The target is serine/threonine-protein kinase 19 from Selaginella moellendorffii.

Target sequence: MVAIQLMLAQFPKLEQWNLRPFVLRTQLYSSVKDRTTVDKELEALKQQQVVRMFKLNSGRDDFAVMLLEDYVSQIDAAKQRMESKHSSDTTIVFDWFQNYVLGSSPDLSISNSHLVSLLSRGGKTTDKQISVLINAGFLVRQMSDSEDYWFSIPGIGWAMKNLTQGRKEVTQLLRKRQSKEALLSVLEKRKLRSSSLGMRFHLRDLLGSSVLVSVETTSGALIRLAKR

Starting minibinder sequence: SSSAEAEAKLQRDSRIFRNAVADNARLYKEWKLWKDPEVRSSNKELQEAISKVDLDRVTPAELEHLVPLAVKNLSASQGAIDAQLAQ

The two are predicted to dock like this:
């Protein structure tokens, strides 16, 4: 929990995307080397309704972690935005999602039948109500024959683009150097061209995924591309 | 047992906290963050609170008190850095 709170405090301010702070599971691995311990603590926090986890469709096993209070804040913002254009009959589904779905389903995904069952506690639930949640960015249909959904975050597509591009930019910066290494103090001053998530975000991610390694020196931490 | 697990968790959390404070101190110096009143004030509050504890032997209650102060200082620091980058 300490690492999550501190990393969220360092999340870059993203003016145009209205995306609340999140961390990657790999960033937590950079602070806690025992991945099993991180995974157990995340599962406990998820079951306790302190955090939510989201699977990122990045082509890797990437998971985002957000405080539940931040996720709820995004739901409230989406409801308020839609209320300026639509009746309360259209926007009430956000209240049902928050009150009946989130508490009962802490997992990464939910079946259509389970989702409809939970939403129906608030009122009549049809494909229209589910479409409101999808269009707002809180659900994504799975790419299978199943009628399941992934829970999602509004604006996460932009974050995934920045994640992919930033990872490439950071590794290329180091690959171009003769020794394939640089001091952390030097890297932290670099502004990334392709990612608004920033150098610190990507360094924690790449260190936690073992793409980069850190070696302590008398001049400070030396960041190096992992051999192999 | 549960006592050994609680001690291991505390040592891990204390290490994470110390690393975060060291990072913030580096940013404070490199970005001259003392020029921002909010950063200077929150940094002073944090450093005063840290001076009253032994971080190598911090208790869970002490850490629970320290973490919100560190979050406040880090958030202010990030805001000041973002403002400098916008210039």
């Amino acid at each position: 929990m300490v690492a999550i709170q501190l990393m969220l405090a360092q999340f870059p301010k993203l003016e145009q995307w209205n995306l609340r702070p999140f961390v990657l599971r790999t960033q937590l691995y950079s602070s806690v080397k025992d991945r099993t311990t991180v995974d157990k603590e995340l599962e406990a926090l998820k079951q306790q309704q302190v955090v939510r986890m989201f699977k990122l469709n990045s082509g890797r096993d990437d998971f985002a972690v957000m405080l539940l209070e931040d996720y709820v804040s995004q739901i409230d913002a989406a409801k308020q935005r839609m209320e300026s254009k639509h009746s309360s009959d259209t926007t009430i589904v956000f209240d049902w999602f928050q009150n009946y779905v989130l508490g009962s389903s802490p997992d990464l995904s939910i079946s259509n039948s389970h989702l409809v069952s939970l939403l129906s506690r608030g009122g009549k639930t049809t494909d229209k109500q589910i479409s409101v949640l999808i269009n707002a960015g809180f659900l994504v249909r799975q790419m299978s024959d199943s009628e399941d959904y992934w829970f999602s975050i509004p604006g996460i597509g932009w974050a995934m683009k920045n994640l992919t591009q930033g990872r490439k930019e950071v590794t290329q910066l180091l690959r171009k150097r003769q020794s394939k290494e640089a001091l952390l103090s030097v890297l932290e001053k670099r502004k990334l061209r392709s990612s608004s998530l920033g150098m610190r975000f990507h360094l924690r991610d790449l260190l936690g995924s073992s793409v980069l390694v850190s070696v302590e020196t008398t001049s400070g931490a030396l960041i190096r591309l992992a051999k192999r | 047992s549960s006592s050994a697990e609680a001690e291991a968790k505390l040592q891990r959390d204390s290490r994470i906290f110390r690393n975060a404070v060291a990072d913030n101190a580096r940013l404070y110096k490199e970005w001259k963050l003392w020029k921002d009143p909010e950063v200077r004030s929150s940094n002073k509050e944090l450093q005063e609170a840290i001076s009253k504890v032994d971080l190598d032997r911090v208790t869970p209650a002490e850490l629970e008190h320290l973490v919100p102060l560190a979050v406040k200082n880090l958030s202010a620091s990030q805001g000041a850095i973002d403002a400098q980058l916008a210039q």

All structures and binding effects described here, however plausible, were computed rather than measured.

The first variant, Asp23Lys in binder helix 1, was disfavored by the calculation relative to the starting design, which served as the reference. Asp23 had no stable contact with the target, and with lysine there the binder could not be placed reliably. The contacts therefore did not explain the cost of this charge reversal.

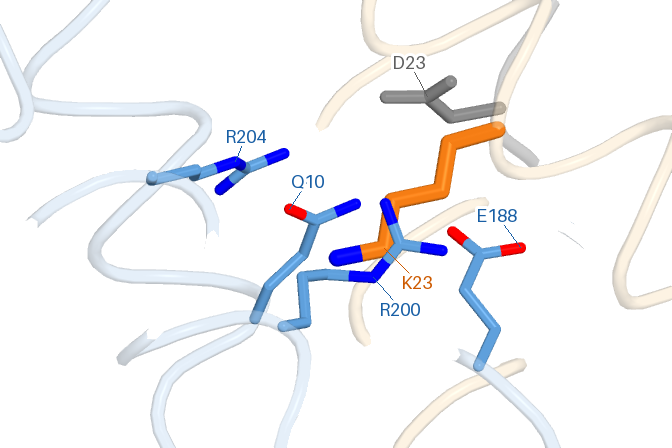
Asp23Lys overlaid on the reference pose near target Gln10, Glu188, Arg200 and Arg204, with the old side chain gray, the new one orange and target residues blue. The close-ups each come from a single predicted structure, whose polar contacts are dashed; a bond that most other predictions lack is treated as absent in the text.

Trp34Glu + Asp56Glu + Asn73Val + Asp82Glu was expected to hurt. The binder's loop residues Trp34 and Asp56 had no lasting target contact, nor did Asn73 in helix 3, while Asp82 in that helix only grazed target Lys13. No dependable complex emerged, and no single swap could be blamed.

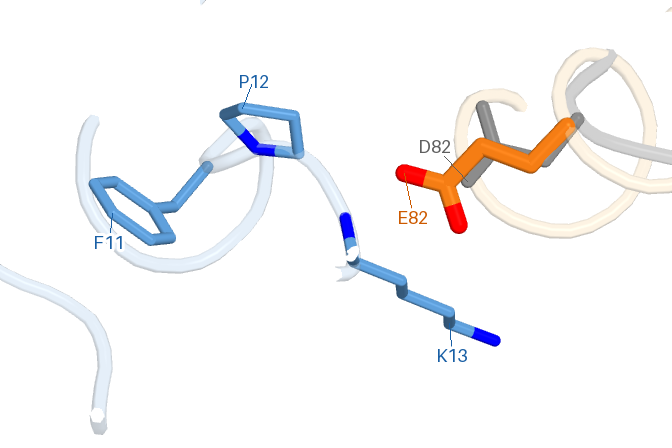
Asp82Glu overlaid on the reference pose beside target Phe11, Pro12 and Lys13.

Val71Phe, in binder helix 3, was predicted to be damaging. Valine had rested against target Gln5 and Ala9, whereas the variant had no well-defined binding position. An aromatic ring may be too bulky for this spot against the target helix.

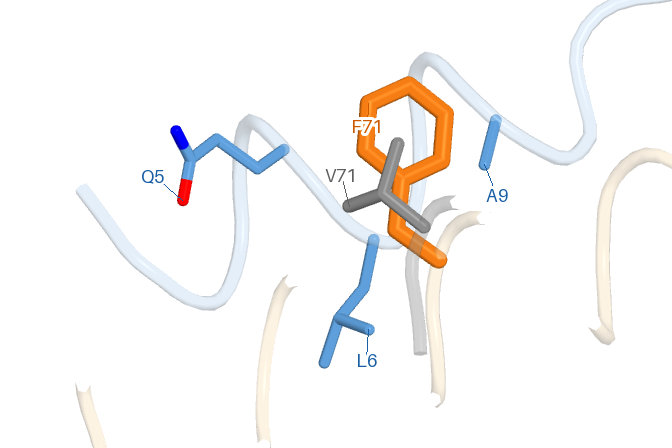
Val71Phe with target Gln5, Leu6 and Ala9.

For Asp13Lys + Val67Ile + Ser75Glu + Asp82Val, the calculation was unfavorable. Binder Asp13 had lain against target Val2, and binder Val67 against target Val2 and Gln5; the other two positions only brushed target Ala9 and Lys13. Longer side chains around target Val2 might have disturbed the fit, but the variant's placement was too uncertain to tell.

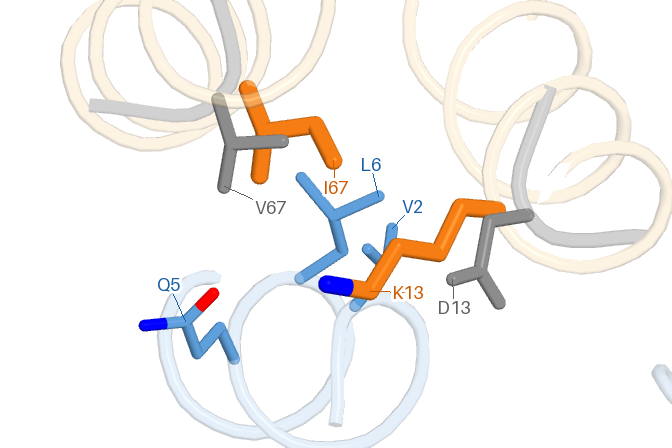
Val67Ile and Asp13Lys overlaid on the reference pose near target Val2, Gln5 and Leu6.

Asp23Gly was expected to hurt. It removed no steady contact, yet left the binder without a reliable placement. Glycine tends to destabilize helices, but lysine had also been disfavored here, so that could not be a general explanation for this position.

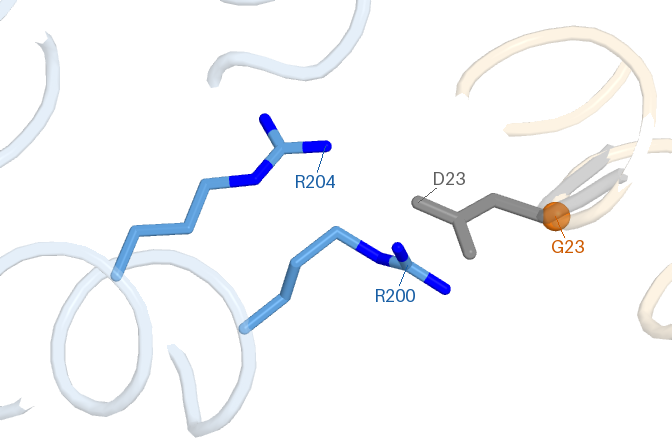
Asp23Gly overlaid on the reference pose near target Arg200 and Arg204.

Val71Lys was disfavored by the calculation. Valine's contacts with target Gln5 and Ala9 gave way to an uncertain complex. Since lysine and phenylalanine differ chemically but are both larger than valine, the results together suggested that this binder position suited a compact side chain.

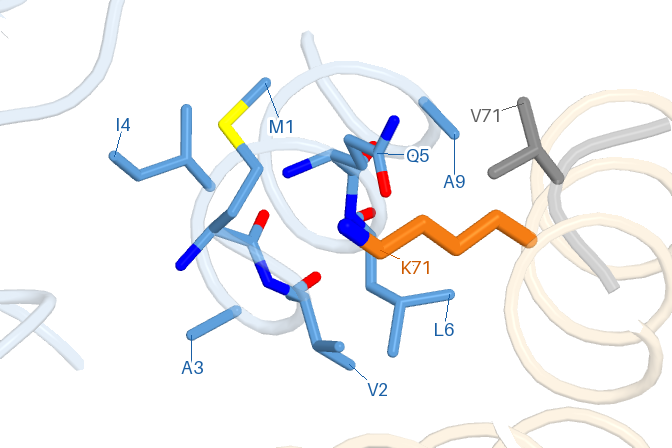
Val71Lys overlaid on the reference pose beside target Met1 through Leu6 and Ala9.

Asp13Leu + Ile16Leu + Asp23Thr + Ala70Tyr was predicted to be damaging. Binder Ile16 had nestled against target Val2, Ala3 and Val32, with binder Asp13 also meeting Val2, while binder Ala70 skimmed target Leu6. Altered branching or a large tyrosine could have upset this nonpolar patch, but there was no trustworthy complex to inspect, and the sensitive Asp23 had changed too.

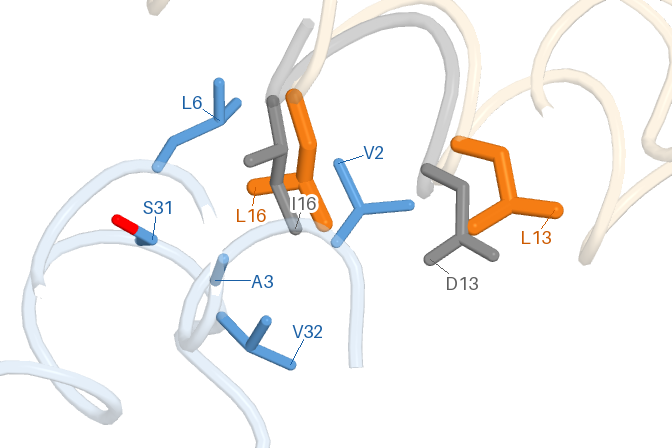
Ile16Leu and Asp13Leu overlaid on the reference pose with target Val2, Ala3, Leu6, Ser31 and Val32.

The variant Arg15Tyr + Phe17Ile + Asp23Trp + Leu85Gln was expected to hurt. On the binder, Arg15 and Asp23 had no steady partners, Phe17 lightly touched target Val2 and Leu6, and Leu85 just reached target Lys191. The variant could not be positioned with confidence, and those faint contacts left the cause open.

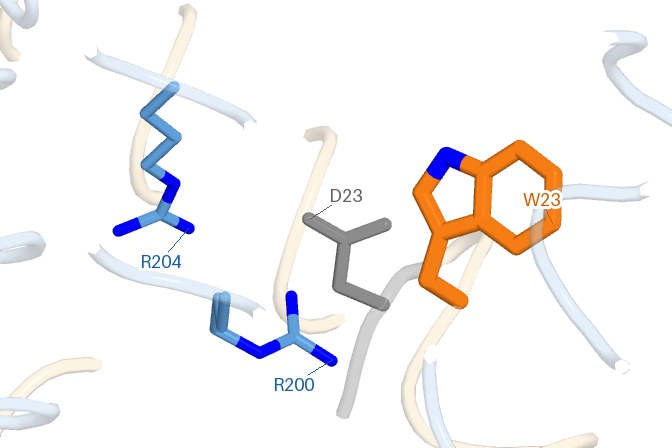
Asp23Trp overlaid on the reference pose near target Arg200 and Arg204.

Glu30Gln, in binder helix 1, was predicted to be highly advantageous and became the reference. Glutamate had held its negative charge close to target Glu188. Glutamine, similar in size but neutral, hydrogen-bonded to the backbone of target Ser185 and lay against Ser185 and Lys189, with a backbone hydrogen bond to the latter. The likely benefit was that one swap both removed a repulsion and supplied a hydrogen-bond donor. Elsewhere, binder Ser75 settled against target Ala9 and binder Asp82 bonded to the backbone of target Lys13, while binder Ala20 drew away from target Leu6.

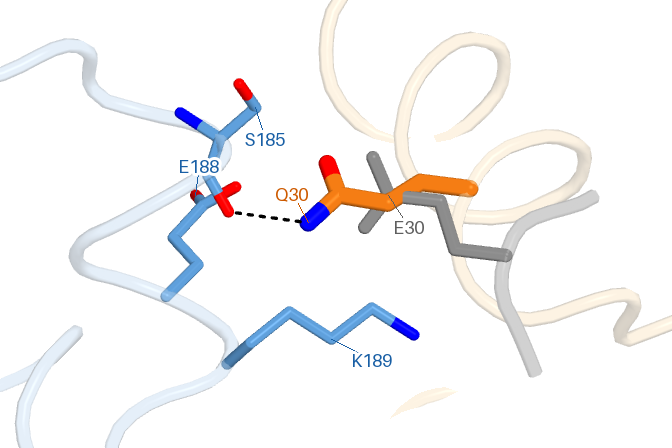
Glu30Gln with target Ser185, Glu188 and Lys189.

Gly79Ala, in binder helix 3, was predicted to be tolerated, with no clear gain, and was not kept. Alanine's methyl group rested on target Lys13, which glycine had hardly reached, and binder Gln78 gained contact with target Pro12. Added contact did not automatically make a better design.

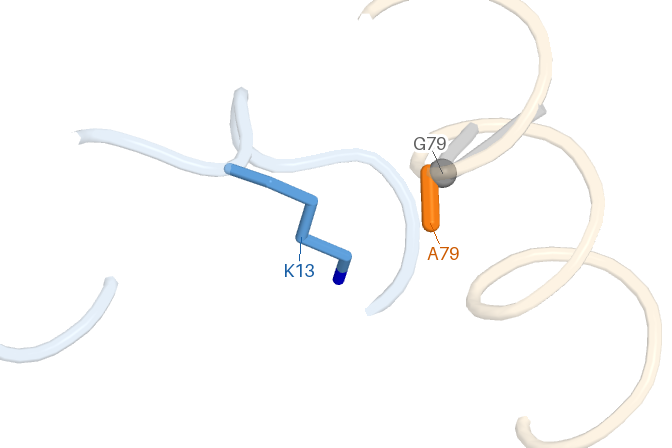
Gly79Ala beside target Lys13.

Ser14Val + Trp31Phe + Glu62Gln + Gly79Ala was favored by the calculation, and all four swaps joined Gln30 in the reference. In binder helix 1, Trp31 had leaned on target Lys189, whereas the smaller phenylalanine met both Glu188 and Lys189, perhaps fitting their aliphatic stems better. Binder Ala79 again met target Lys13, and binder positions 14 and 62 had no steady contact before or after. Binder Leu85 gained packing against target Lys189 as binder Ser75 lost its packing against target Ala9. Gly79Ala alone had been neutral, which made Phe31 a plausible contributor, though its effect was not isolated.

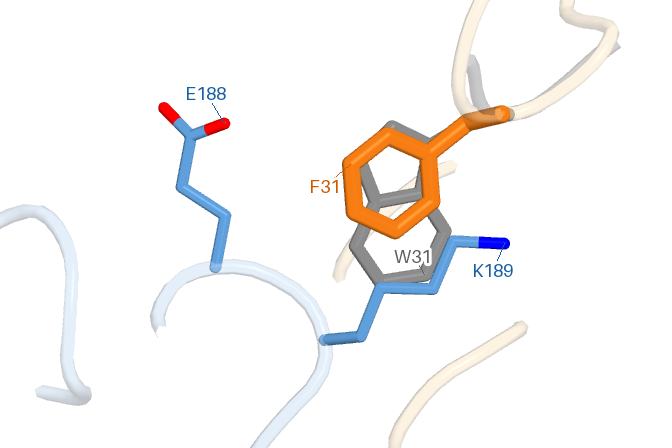
Trp31Phe with target Glu188 and Lys189.

Ala20Val + Arg26Ile + Leu74Thr + Leu85Asp was predicted to be severely damaging. Binder Arg26 had lain against target Leu184 and formed a salt bridge with Glu188; isoleucine did neither. In helix 3, Thr74 contacted target Ala9 and Gln10 where leucine had covered Leu6 and Gln10, and Asp85 traded packing against target Lys189 for a backbone hydrogen bond to Lys191. Binder Ile16 and Phe31 also lost their respective contacts with target Val32 and Glu188. Binder Val20 did reach target Leu6, but the scattered losses apparently outweighed the gains.

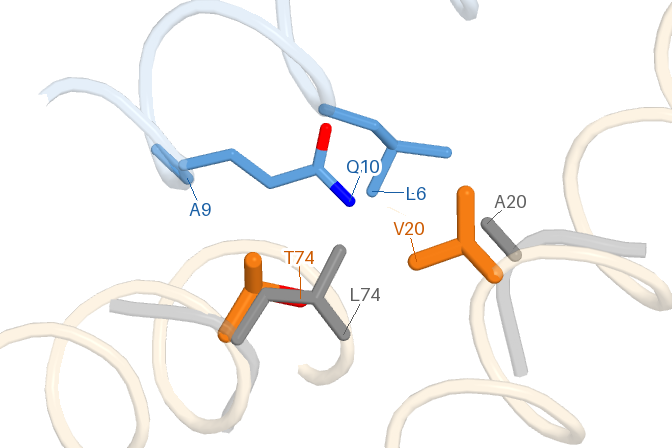
Leu74Thr and Ala20Val with target Leu6, Ala9 and Gln10.

Asp13Glu + Phe31Tyr + Ala79Ser + Leu85Val was expected to hurt. Binder positions 13 and 79 kept their partners, and position 85 shifted from target Lys189 to Lys191. Tyr31 hydrogen-bonded to the backbone of target Glu188 but gave up phenylalanine's packing. Its binder neighbor Gln30 gained a bond to target Glu188 while losing its bond to Ser185 and its packing against Lys189. The added hydroxyl may have rearranged a well-fitted patch, although the other swaps could share responsibility.

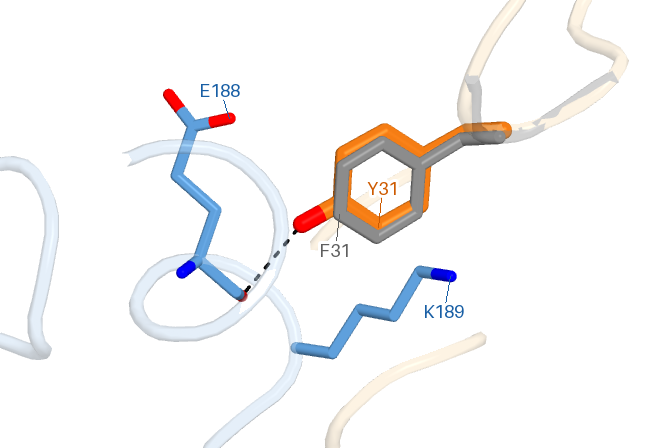
Phe31Tyr with target Glu188 and Lys189.

Arg12Ile + Val67Ala + Leu74Pro + Gln78Glu was strongly disfavored by the calculation, and no reliable complex was found. Binder Arg12 had touched target Thr37 and formed a salt bridge with Glu41, which isoleucine cannot make. Binder Gln78 had lain against target Gln10 and Lys13 and hydrogen-bonded to Arg200. Along with changing its charge, the variant trimmed the contacting Val67 and put a proline inside helix 3, so several causes were plausible.

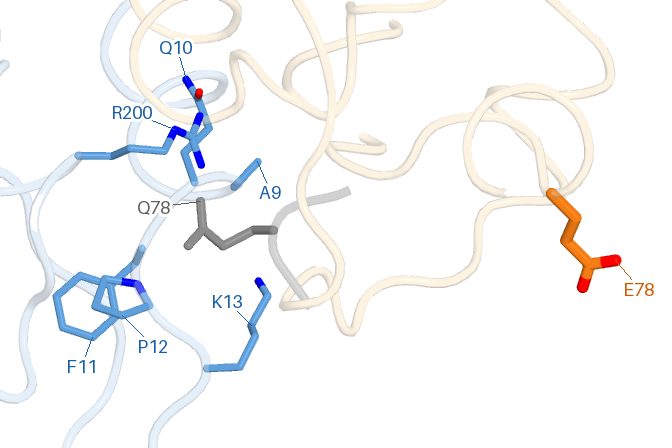
Gln78Glu overlaid on the reference pose with target Ala9 through Lys13 and Arg200.

Arg12Pro + Arg26Leu + Leu27Lys + Leu74Tyr was expected to hurt greatly. Replacing the binder's arginines removed their salt bridges to target Glu41 and Glu188, and proline may have distorted helix 1. Binder Lys27 made a new bridge to target Glu188, but sat near the target's positive Arg200. Binder Tyr74 retained contact with target Leu6 and Gln10, so the contacts pointed more toward the helix 1 swaps.

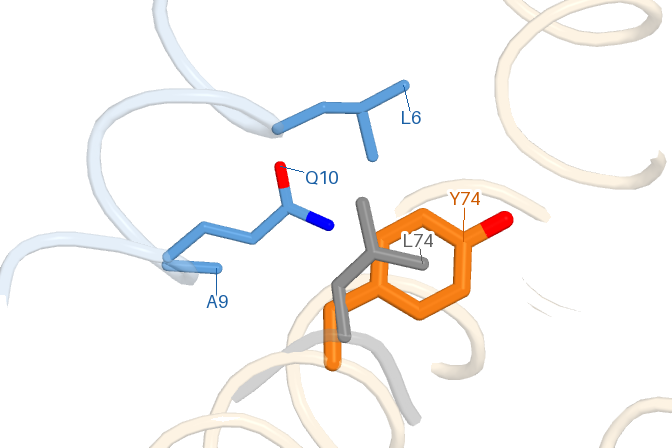
Leu74Tyr with target Leu6, Ala9 and Gln10.

Lys9Asn + Phe17Gly + Phe31Tyr + Leu74Glu was predicted to be very damaging. Binder Lys9 and Phe17 had only grazed target Glu41 and Leu6, respectively, whereas binder Phe31 and Leu74 had been well seated. A charge beside the target's nonpolar Leu6, a glycine within helix 1 and the tyrosine hydroxyl were all possible liabilities, but the complex was too uncertain to distinguish them.

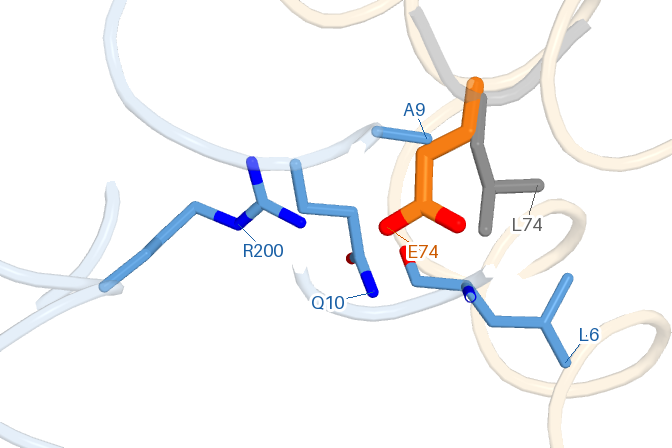
Leu74Glu overlaid on the reference pose with target Leu6, Ala9, Gln10 and Arg200.

Phe17Leu + Arg26Lys + Leu74Phe + Leu85Ala was predicted to be tolerated, leaving the reference unchanged. Binder Phe74 preserved the contacts with target Leu6 and Gln10, and binder Leu17 now also pressed against Leu6. Lys26 lost arginine's contacts and only skimmed target Glu216, while Ala85 let go of target Lys189. The salt bridge from position 26 thus appeared dispensable here, perhaps because added packing around target Leu6 compensated.

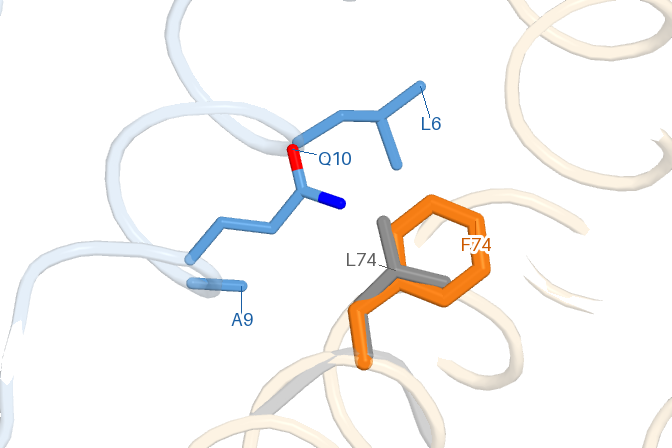
Leu74Phe with target Leu6, Ala9 and Gln10.

Gln30Asn was expected neither to help nor to hurt, and was not carried forward. The shorter amide kept the hydrogen bond to the backbone of target Ser185 and made a backbone hydrogen bond to Lys189, though glutamine's packing was lost. Binder Leu27 gained contact with target Arg200. A neutral amide seemed to matter more than its exact length.

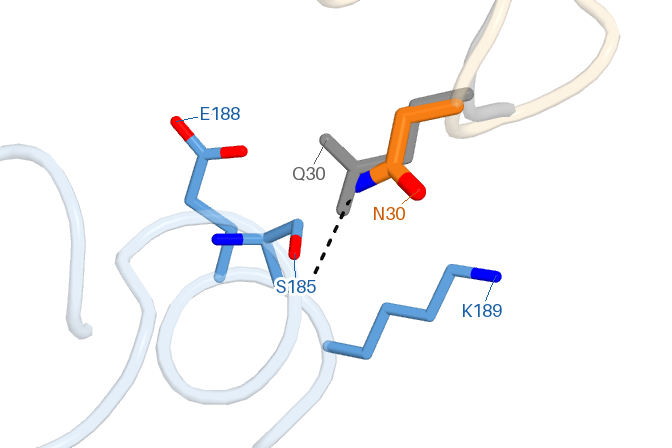
Gln30Asn with target Ser185, Glu188 and Lys189.

The best design overall carried Ser14Val + Glu30Gln + Trp31Phe + Glu62Gln + Gly79Ala. The calculation strongly favored it over the start and modelled its interface with confidence.

Final sequence: SSSAEAEAKLQRDVRIFRNAVADNARLYKQFKLWKDPEVRSSNKELQEAISKVDLDRVTPAQLEHLVPLAVKNLSASQAAIDAQLAQ

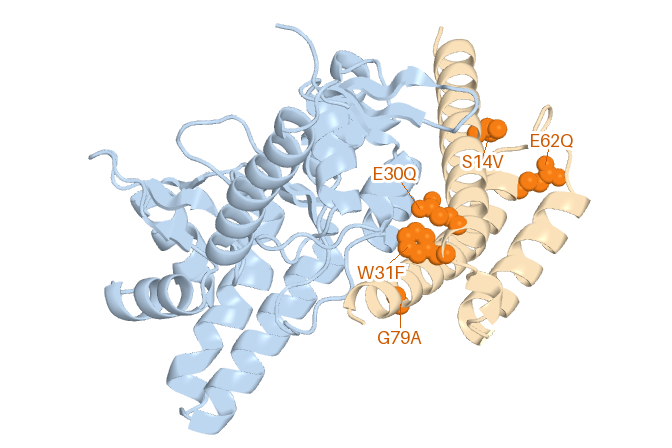
The whole final complex, with the target pale blue, the binder pale orange and side chains that differ from the start as orange spheres.

For this target, the predictions favored a binder that engaged through helices 1 and 3. The clearest preference was for a neutral amide at binder position 30, bonding to the backbone of target Ser185 without repelling Glu188. Beside it, the favored design placed Phe31 against target Glu188 and Lys189. It covered the target's first helix with nonpolar Ile16, Val67, a compact Val71 and Leu74, where phenylalanine was also tolerated in combination. Polar support came from binder Arg12 to target Glu41, binder Gln78 to target Arg200, binder Ser75 and Asp82 to target Lys13, and the apparently replaceable binder Arg26 to target Glu188.

On the binder, the predictions argued against glutamate at position 30 and large side chains at 71. They also disfavored replacing Asp23, though this was tested only in the starting design and remained unexplained. More tentatively, because these swaps came only in groups, they argued against tyrosine at 31, polar residues at 74, loss of Arg12, and proline in either contacting helix.